Mutating a minibinder against a peptide chain release factor domain protein

Target: MLCSTVAIFRSIPKSPWFSLARTKFTPDASKVPLLDEKELREEFVRGSGPGGQSVAKTSNCVLLKHLPSGIVVRCHDTRSLEQNRKIARTRLVTRLDNLINGEESVEAQITRENRRRKDLREAVAKERLEKKRLLKEQLKSDDIKNKEN

Starting binder: GFSQEEYVAIMMMDFLIRQAKEEMSPDEFAQMIQEFQEAMEQIEDERDREIYQILLDRLKSLYEEMQNQ

In silico complex, binder last:
């Protein structure tokens, strides 16, 4: 029923950066706009990226325009046209969600949660550093008392 | 096409990857890419593999950006 998203997150590497993805945090996606293919203009062009474009012999760069909003997305991230077409649509949905939903967009929700978690990590790190400093001072004070006795 | 849930998963992962790029060294990022590739080999669901491949290709693109800076 709703298992594919969970399966993806469970397969994510154990890197600290994926800890948010492995948590129970799930953004509200109920307002994410659906793309109507009839409202899209899609073109396939040769890539002209920095990697020596003379070696790119196919038109695998995607230009995707959302006609009602005028948003244009370009994707040449992979060598696969089909993958680039999917990535372009994902980027378009993301931009539309941000435009329409503002602070209720999925990206805004994730940004707030990630910032909250980063702030907590920094606060804990500062507290640990201060405890280490105070312990070091206490040990130095104890050494002085021992020598005087 | 992707379902709304699959779009959310892709958007969430793309954001986390961009945050990792800002805080990781290139060597750490490259190791994360290899871990991602190994994890993808264990995915049996074809739809999940498609999503994972999109994310992996995004990681590689960001790594190339790091190498050009």
């Amino acid at each position: 029923m709703l298992c594919s998203t969970v399966a993806i997150f469970r397969s994510i590497p154990k890197s600290p950066w994926f800890s948010l993805a492995r948590t129970k945090f799930t953004p509200d996606a109920s307002k994410v706009p659906l793309l109507d293919e009839k409202e899209l203009r899609e073109e396939f062009v040769r890539g002209s990226g920095p990697g020596g474009q003379s070696v790119a012999k196919t038109s695998n760069c995607v230009l995707l325009k959302h006609l009602p909003s005028g948003i244009v997305v370009r994707c040449h991230d992979t060598r696969s046209l089909e993958q680039n077409r999917k990535i372009a649509r994902t980027r378009l949905v993301t931009r539309l969600d941000n435009l329409i939903n503002g602070e209720e967009s999925v990206e805004a929700q994730i940004t707030r949660e990630n910032r909250r978690r980063k702030d907590l990590r920094e606060a804990v790190a500062k507290e640990r550093l201060e405890k280490k400093r105070l312990l070091k001072e206490q040990l130095k004070s104890d050494d002085i008392k021992n020598k005087e006795n | 096409g992707f379902s709304q849930e699959e779009y959310v998963a892709i958007m969430m992962m793309d954001f986390l990857i961009r945050q990792a790029k800002e805080e990781m060294s290139p060597d750490e990022f490259a190791q994360m890419i290899q871990e991602f590739q190994e994890a993808m080999e264990q995915i049996e669901d074809e739809r999940d593999r498609e999503i994972y491949q999109i994310l992996l290709d995004r990681l590689k693109s960001l790594y190339e950006e790091m190498q050009n800076q």

The target was a prokaryotic-type class I peptide chain release factor domain-containing protein from Thripinae. The site combined helices and loops, mixing hydrophobic side chains with charged and polar ones. The binder had 69 residues in three helices and began without a reliable docked position. All structures and binding outcomes here were computed, and none was measured. Each round was compared with the baseline, the best design up to that point.

Round 1, F2->M, left predicted binding unchanged. This exchanged an aromatic ring for a flexible hydrophobic chain in the binder's N-terminal loop, and neither version docked convincingly.

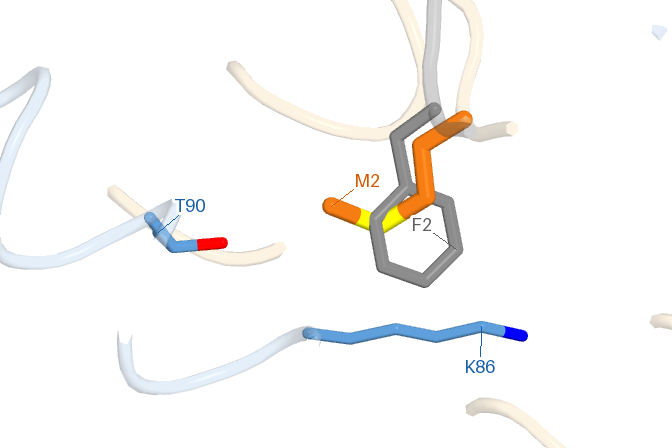
F2->M near target K86 and T90, with the old side chain in gray, the new one in orange and target residues in blue. In every panel, a dashed line is a polar contact in that particular model; the text follows the consensus of the predictions, so the two can differ.

In round 2, Y7->S ranked level with the baseline. It removed a large ring from binder helix 1, but with the placement still uncertain, there were no trustworthy contacts to compare.

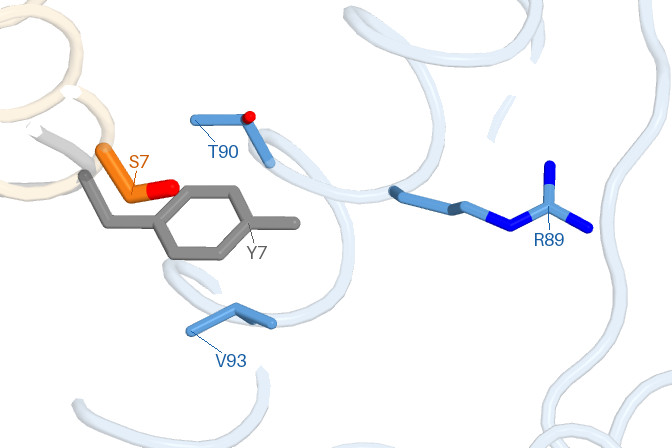
Y7->S near target R89, T90 and V93.

Round 3 tried I43->P, with no change in predicted binding. Proline restricts the backbone, but putting it in this binder loop did not settle the docking.

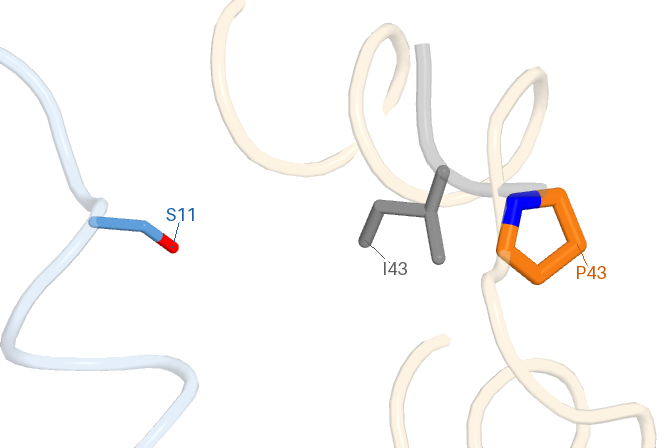
I43->P near target S11.

The round 4 pair, E23->S/I43->Q, also ranked level. Removing a charge from helix 1 and making the loop more polar left the binder without a defined position.

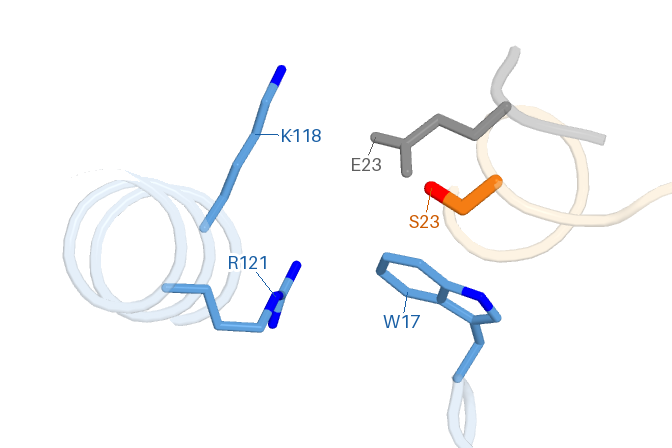
E23->S near target W17, K118 and R121.

With E5->D in round 5, predicted binding was unchanged. The helix 1 side chain became shorter but stayed acidic, and docking remained unresolved. The starting sequence was still the baseline.

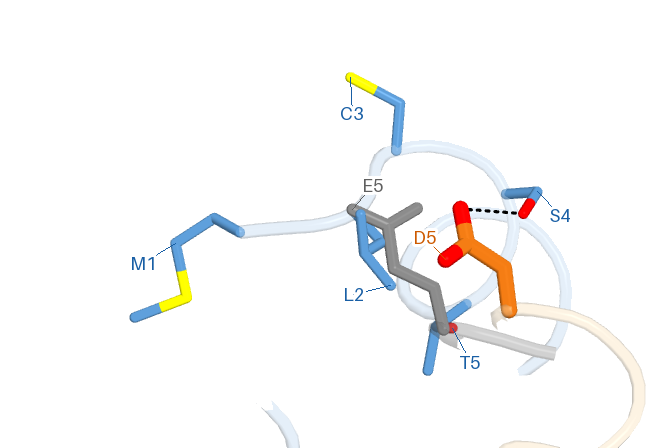
E5->D near target M1, L2, C3, S4 and T5.

Round 6, F15->I, improved predicted binding and became the baseline. The binder now took up a defined position, with I15 in helix 1 resting against target E107 and I110. A compact, branched side chain may fit against that target helix more easily than a phenyl ring, though the earlier model offered no dependable contacts for comparison.

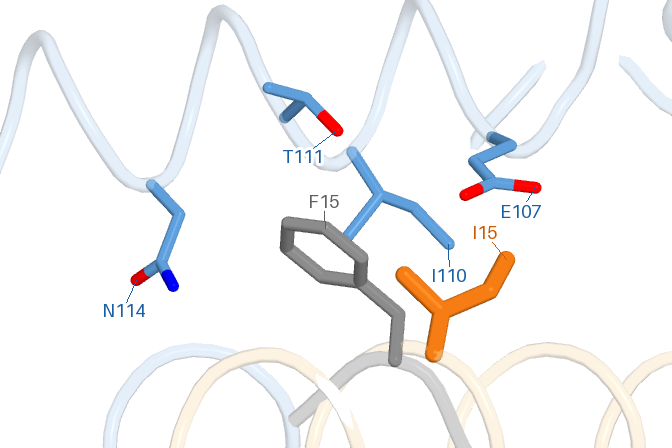
F15->I with target E107, I110, T111 and N114.

L16->M, in round 7, ranked higher and was kept. On helix 1, leucine had contacted target F18 and A21, whereas methionine lay against target F9, W17 and L20. Its flexible chain plausibly adapted better to these bulky hydrophobic groups. Elsewhere, binder Y7 met target R89 and binder Y52 met target I12, while binder F36 left target P13, so the benefit may not have been purely local.

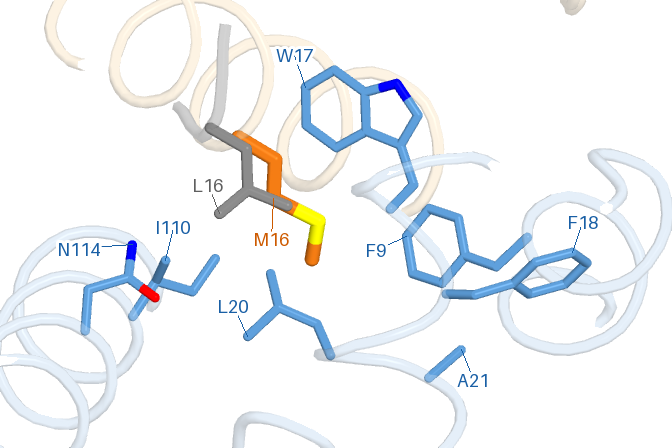
L16->M with target F9, W17, F18, L20, A21, I110 and N114.

Round 8 brought A39->V, and predicted binding stayed where it was. In binder helix 2, alanine had only grazed target S11, I12 and P13. Valine made firmer contact with the latter two, but that did not earn it a place in the baseline.

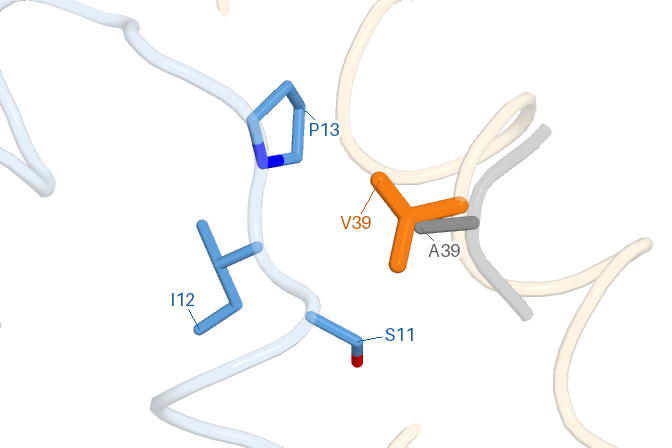
A39->V with target S11, I12 and P13.

In round 9, M12->I/I17->A ranked level and was dropped. Both sit in helix 1. Isoleucine at binder position 12 preserved the contacts with target F9, P27 and I110, while alanine at 17 gave up most of the contact with target W17. Binder F36 also regained target P13. The pair was tolerated, although opposing effects could have cancelled.

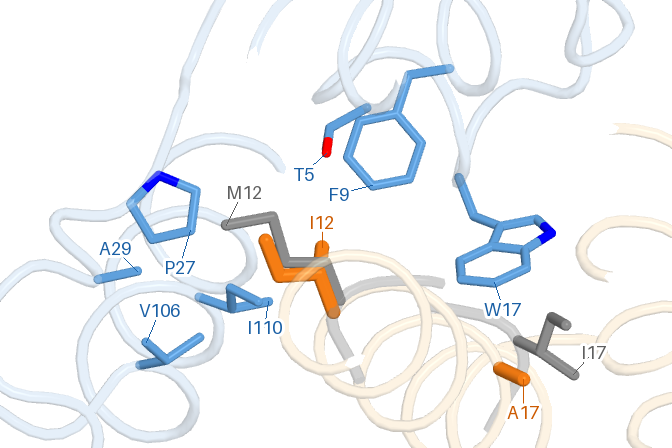
M12->I/I17->A with target T5, F9, W17, P27, A29, V106 and I110.

Round 10, A9->W, reduced predicted binding and was discarded. This helix 1 alanine had touched target T5, and tryptophan reached target F9 as well. Binder F36 gained target P13, but binder Y52 lost target I12. The rigid ring may have displaced neighbouring packing near the target's N-terminus.

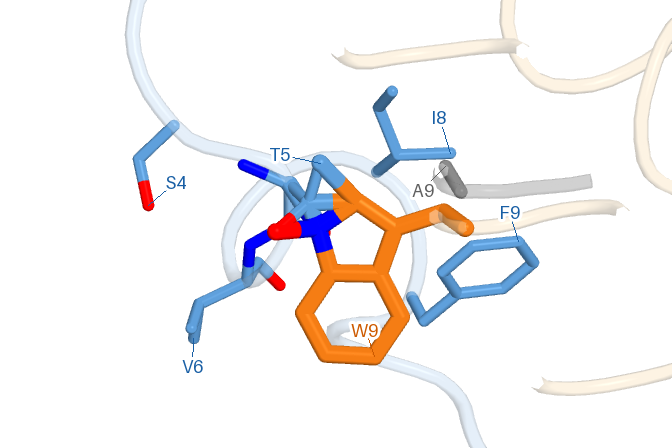
A9->W with target S4, T5, V6, I8 and F9.

Round 11 tested E5->Y and left predicted binding unchanged. The binder's glutamate had brushed target M1, C3, S4 and T5. Tyrosine settled against target M1, and binder L55 picked up target F9, neither to any evident benefit.

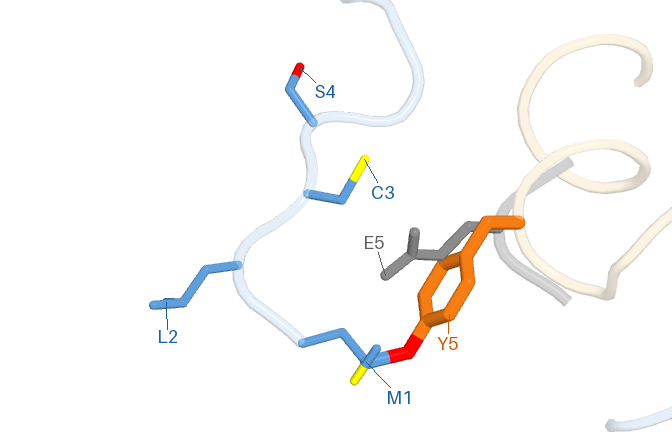
E5->Y with target M1, L2, C3 and S4.

M13->W ranked alongside the baseline in round 12. Methionine in helix 1 had contacted target F9 and W17. Tryptophan kept target F9 and traded W17 for I12, F18 and A21. There seemed to be room for the ring but no reward for it, so methionine stayed.

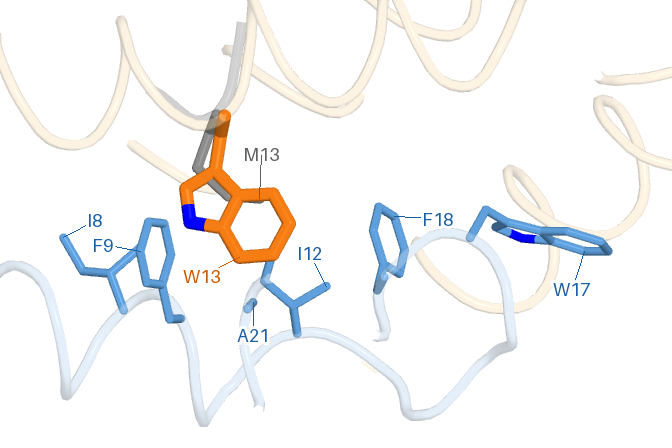
M13->W with target I8, F9, I12, W17, F18 and A21.

In round 13, F2->L ranked lower and was set aside. The binder's phenylalanine had lain against target K86, and leucine found no lasting partner. Binder A9 also lost target T5, while binder Y52 gained target I8. An aromatic face can cover a lysine's hydrocarbon stem, which may explain the cost. The neutral F2->M of round 1 came before there was a stable interface to disturb.

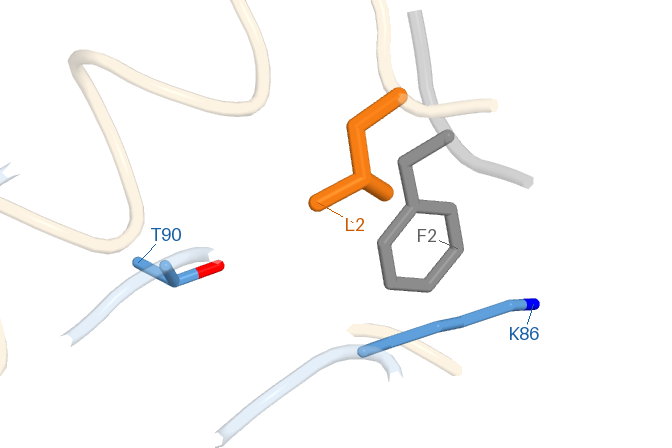
F2->L with target K86 and T90.

Predicted binding was unchanged by Q19->L in round 14, so it was not kept. The helix 1 glutamine had hydrogen-bonded to target T111 and N114, while leucine simply leaned on N114. Binder E28 gained contact with target W17, and binder Y52 hydrogen-bonded to the backbone of target I8. Either the original bonds mattered little or the new contacts made up for them.

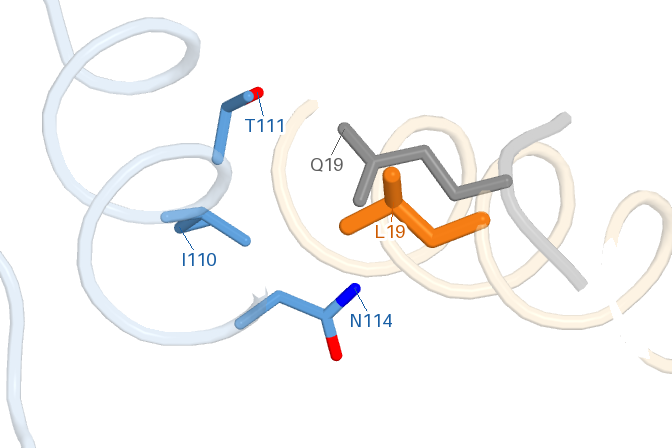
Q19->L with target I110, T111 and N114.

Round 15, I10->M/L59->M, improved predicted binding, and both mutations entered the baseline. Binder position 10 in helix 1 touched target T90 before and after, and position 59 in helix 3 had no consistent target partner either way. The new contacts arose elsewhere: binder I15 with target T94, binder Y52 with target I8, and binder I54 with target K86. The helices may have seated differently, but neither mutation could be credited alone.

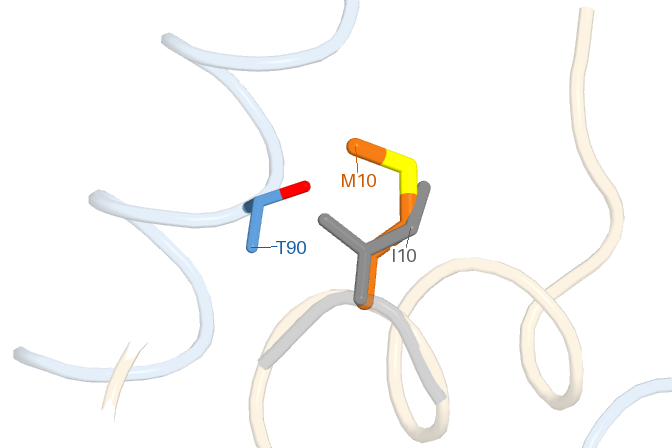
I10->M with target T90.

D14->Y ranked level in round 16 and was not adopted. The helix 1 aspartate had no regular target contact, whereas tyrosine reached target I87, and binder A9 gained target F9. However, binder I15 lost target T94 and V106, and binder D57 lost target T78. The gains and losses may have balanced.

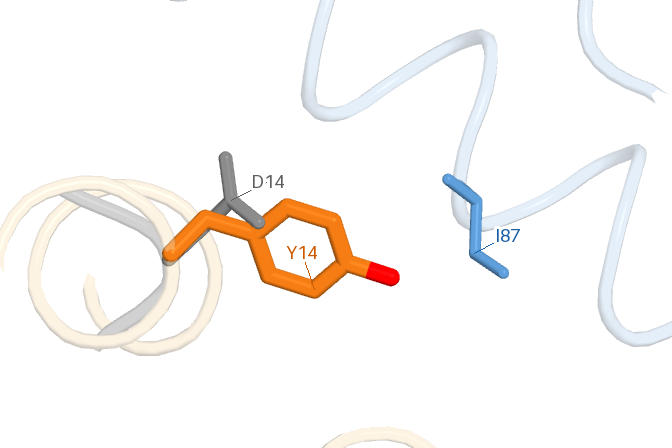
D14->Y with target I87.

Round 17, V8->I, made no difference to predicted binding, and valine stayed. The larger helix 1 side chain added target A29 to the existing contact with V32, but binder Q4 lost its hydrogen bond to the backbone of target L35, perhaps offsetting the extra packing.

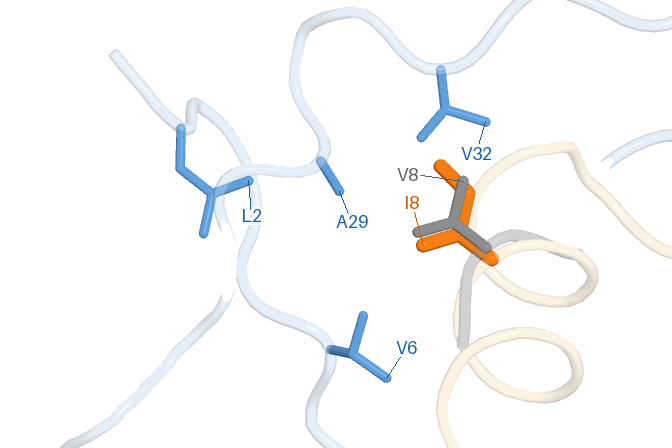
V8->I with target L2, V6, A29 and V32.

In round 18, A9->K ranked higher and was kept. Alanine had by then only skimmed target T5, and lysine only skimmed target I8. Binder M12, A20 and E35 lost contact with target V106, W17 and P13, respectively. The contacts did not explain the gain. One guess, consistent with round 10, is that this helix 1 position suits a flexible polar chain that can turn toward solvent better than a bulky ring.

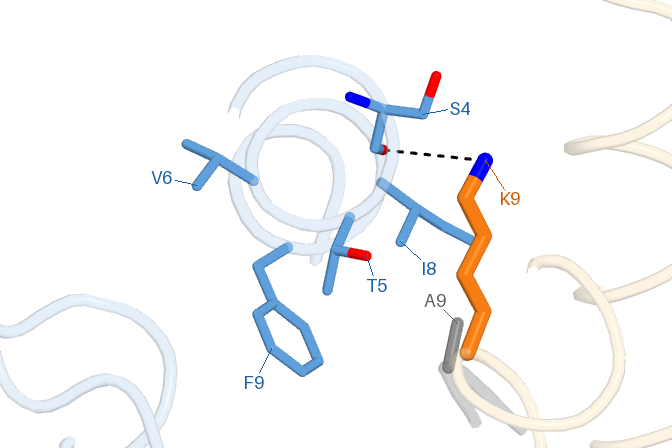
A9->K with target S4, T5, V6, I8 and F9.

The best design overall carried A9->K/I10->M/F15->I/L16->M/L59->M. It ranked far higher than the start and had a confidently predicted interface.

Final binder: GFSQEEYVKMMMMDIMIRQAKEEMSPDEFAQMIQEFQEAMEQIEDERDREIYQILLDRMKSLYEEMQNQ

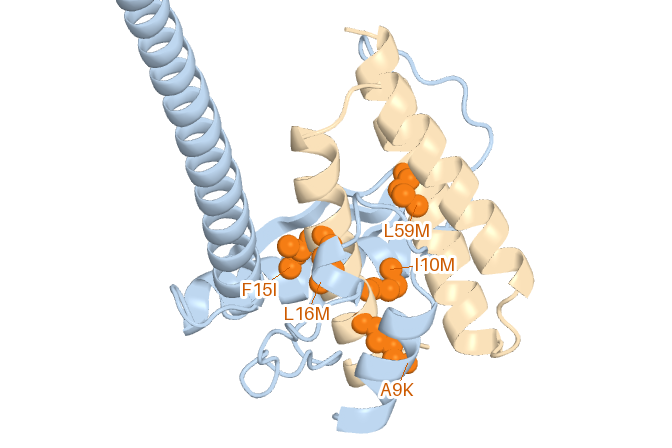
The whole final complex, with the target in pale blue, the binder in pale orange and side chains that differ from the start as orange spheres.

For this target, the predictions favored a hydrophobic face on binder helix 1, with branched I15 against target T94, E107 and I110. Flexible methionines surrounded it: binder M10 on target I87 and T90, M11 on target V32, V93, T94 and V106, and M16, which ended up on target I110. An aromatic at binder position 2 was preferred against target K86, which binder Y7 also contacted.

Polar contacts bordered that face. Binder Q4 hydrogen-bonded to the backbone of target P33 and L35, and binder Q19 to target T111 and N114, although Q19 was replaceable. Binder R18 and E23 formed salt bridges with target E107 and R121. From helix 3, binder E50 and R58 paired with target K86 and D77, binder D57 hydrogen-bonded to target Q83, and binder I54 lay across target Q83, K86 and I87. Most of these were not tested individually in a docked design, nor was the possible repulsion between binder R58 and target R91.

The predictions favored lysine at binder position 9 and argued against tryptophan there, leucine at 2 and phenylalanine at 15. They gave no reason to add bulk just to touch more of the target, since larger side chains at binder positions 5, 8, 13, 14 and 39 all left predicted binding unchanged.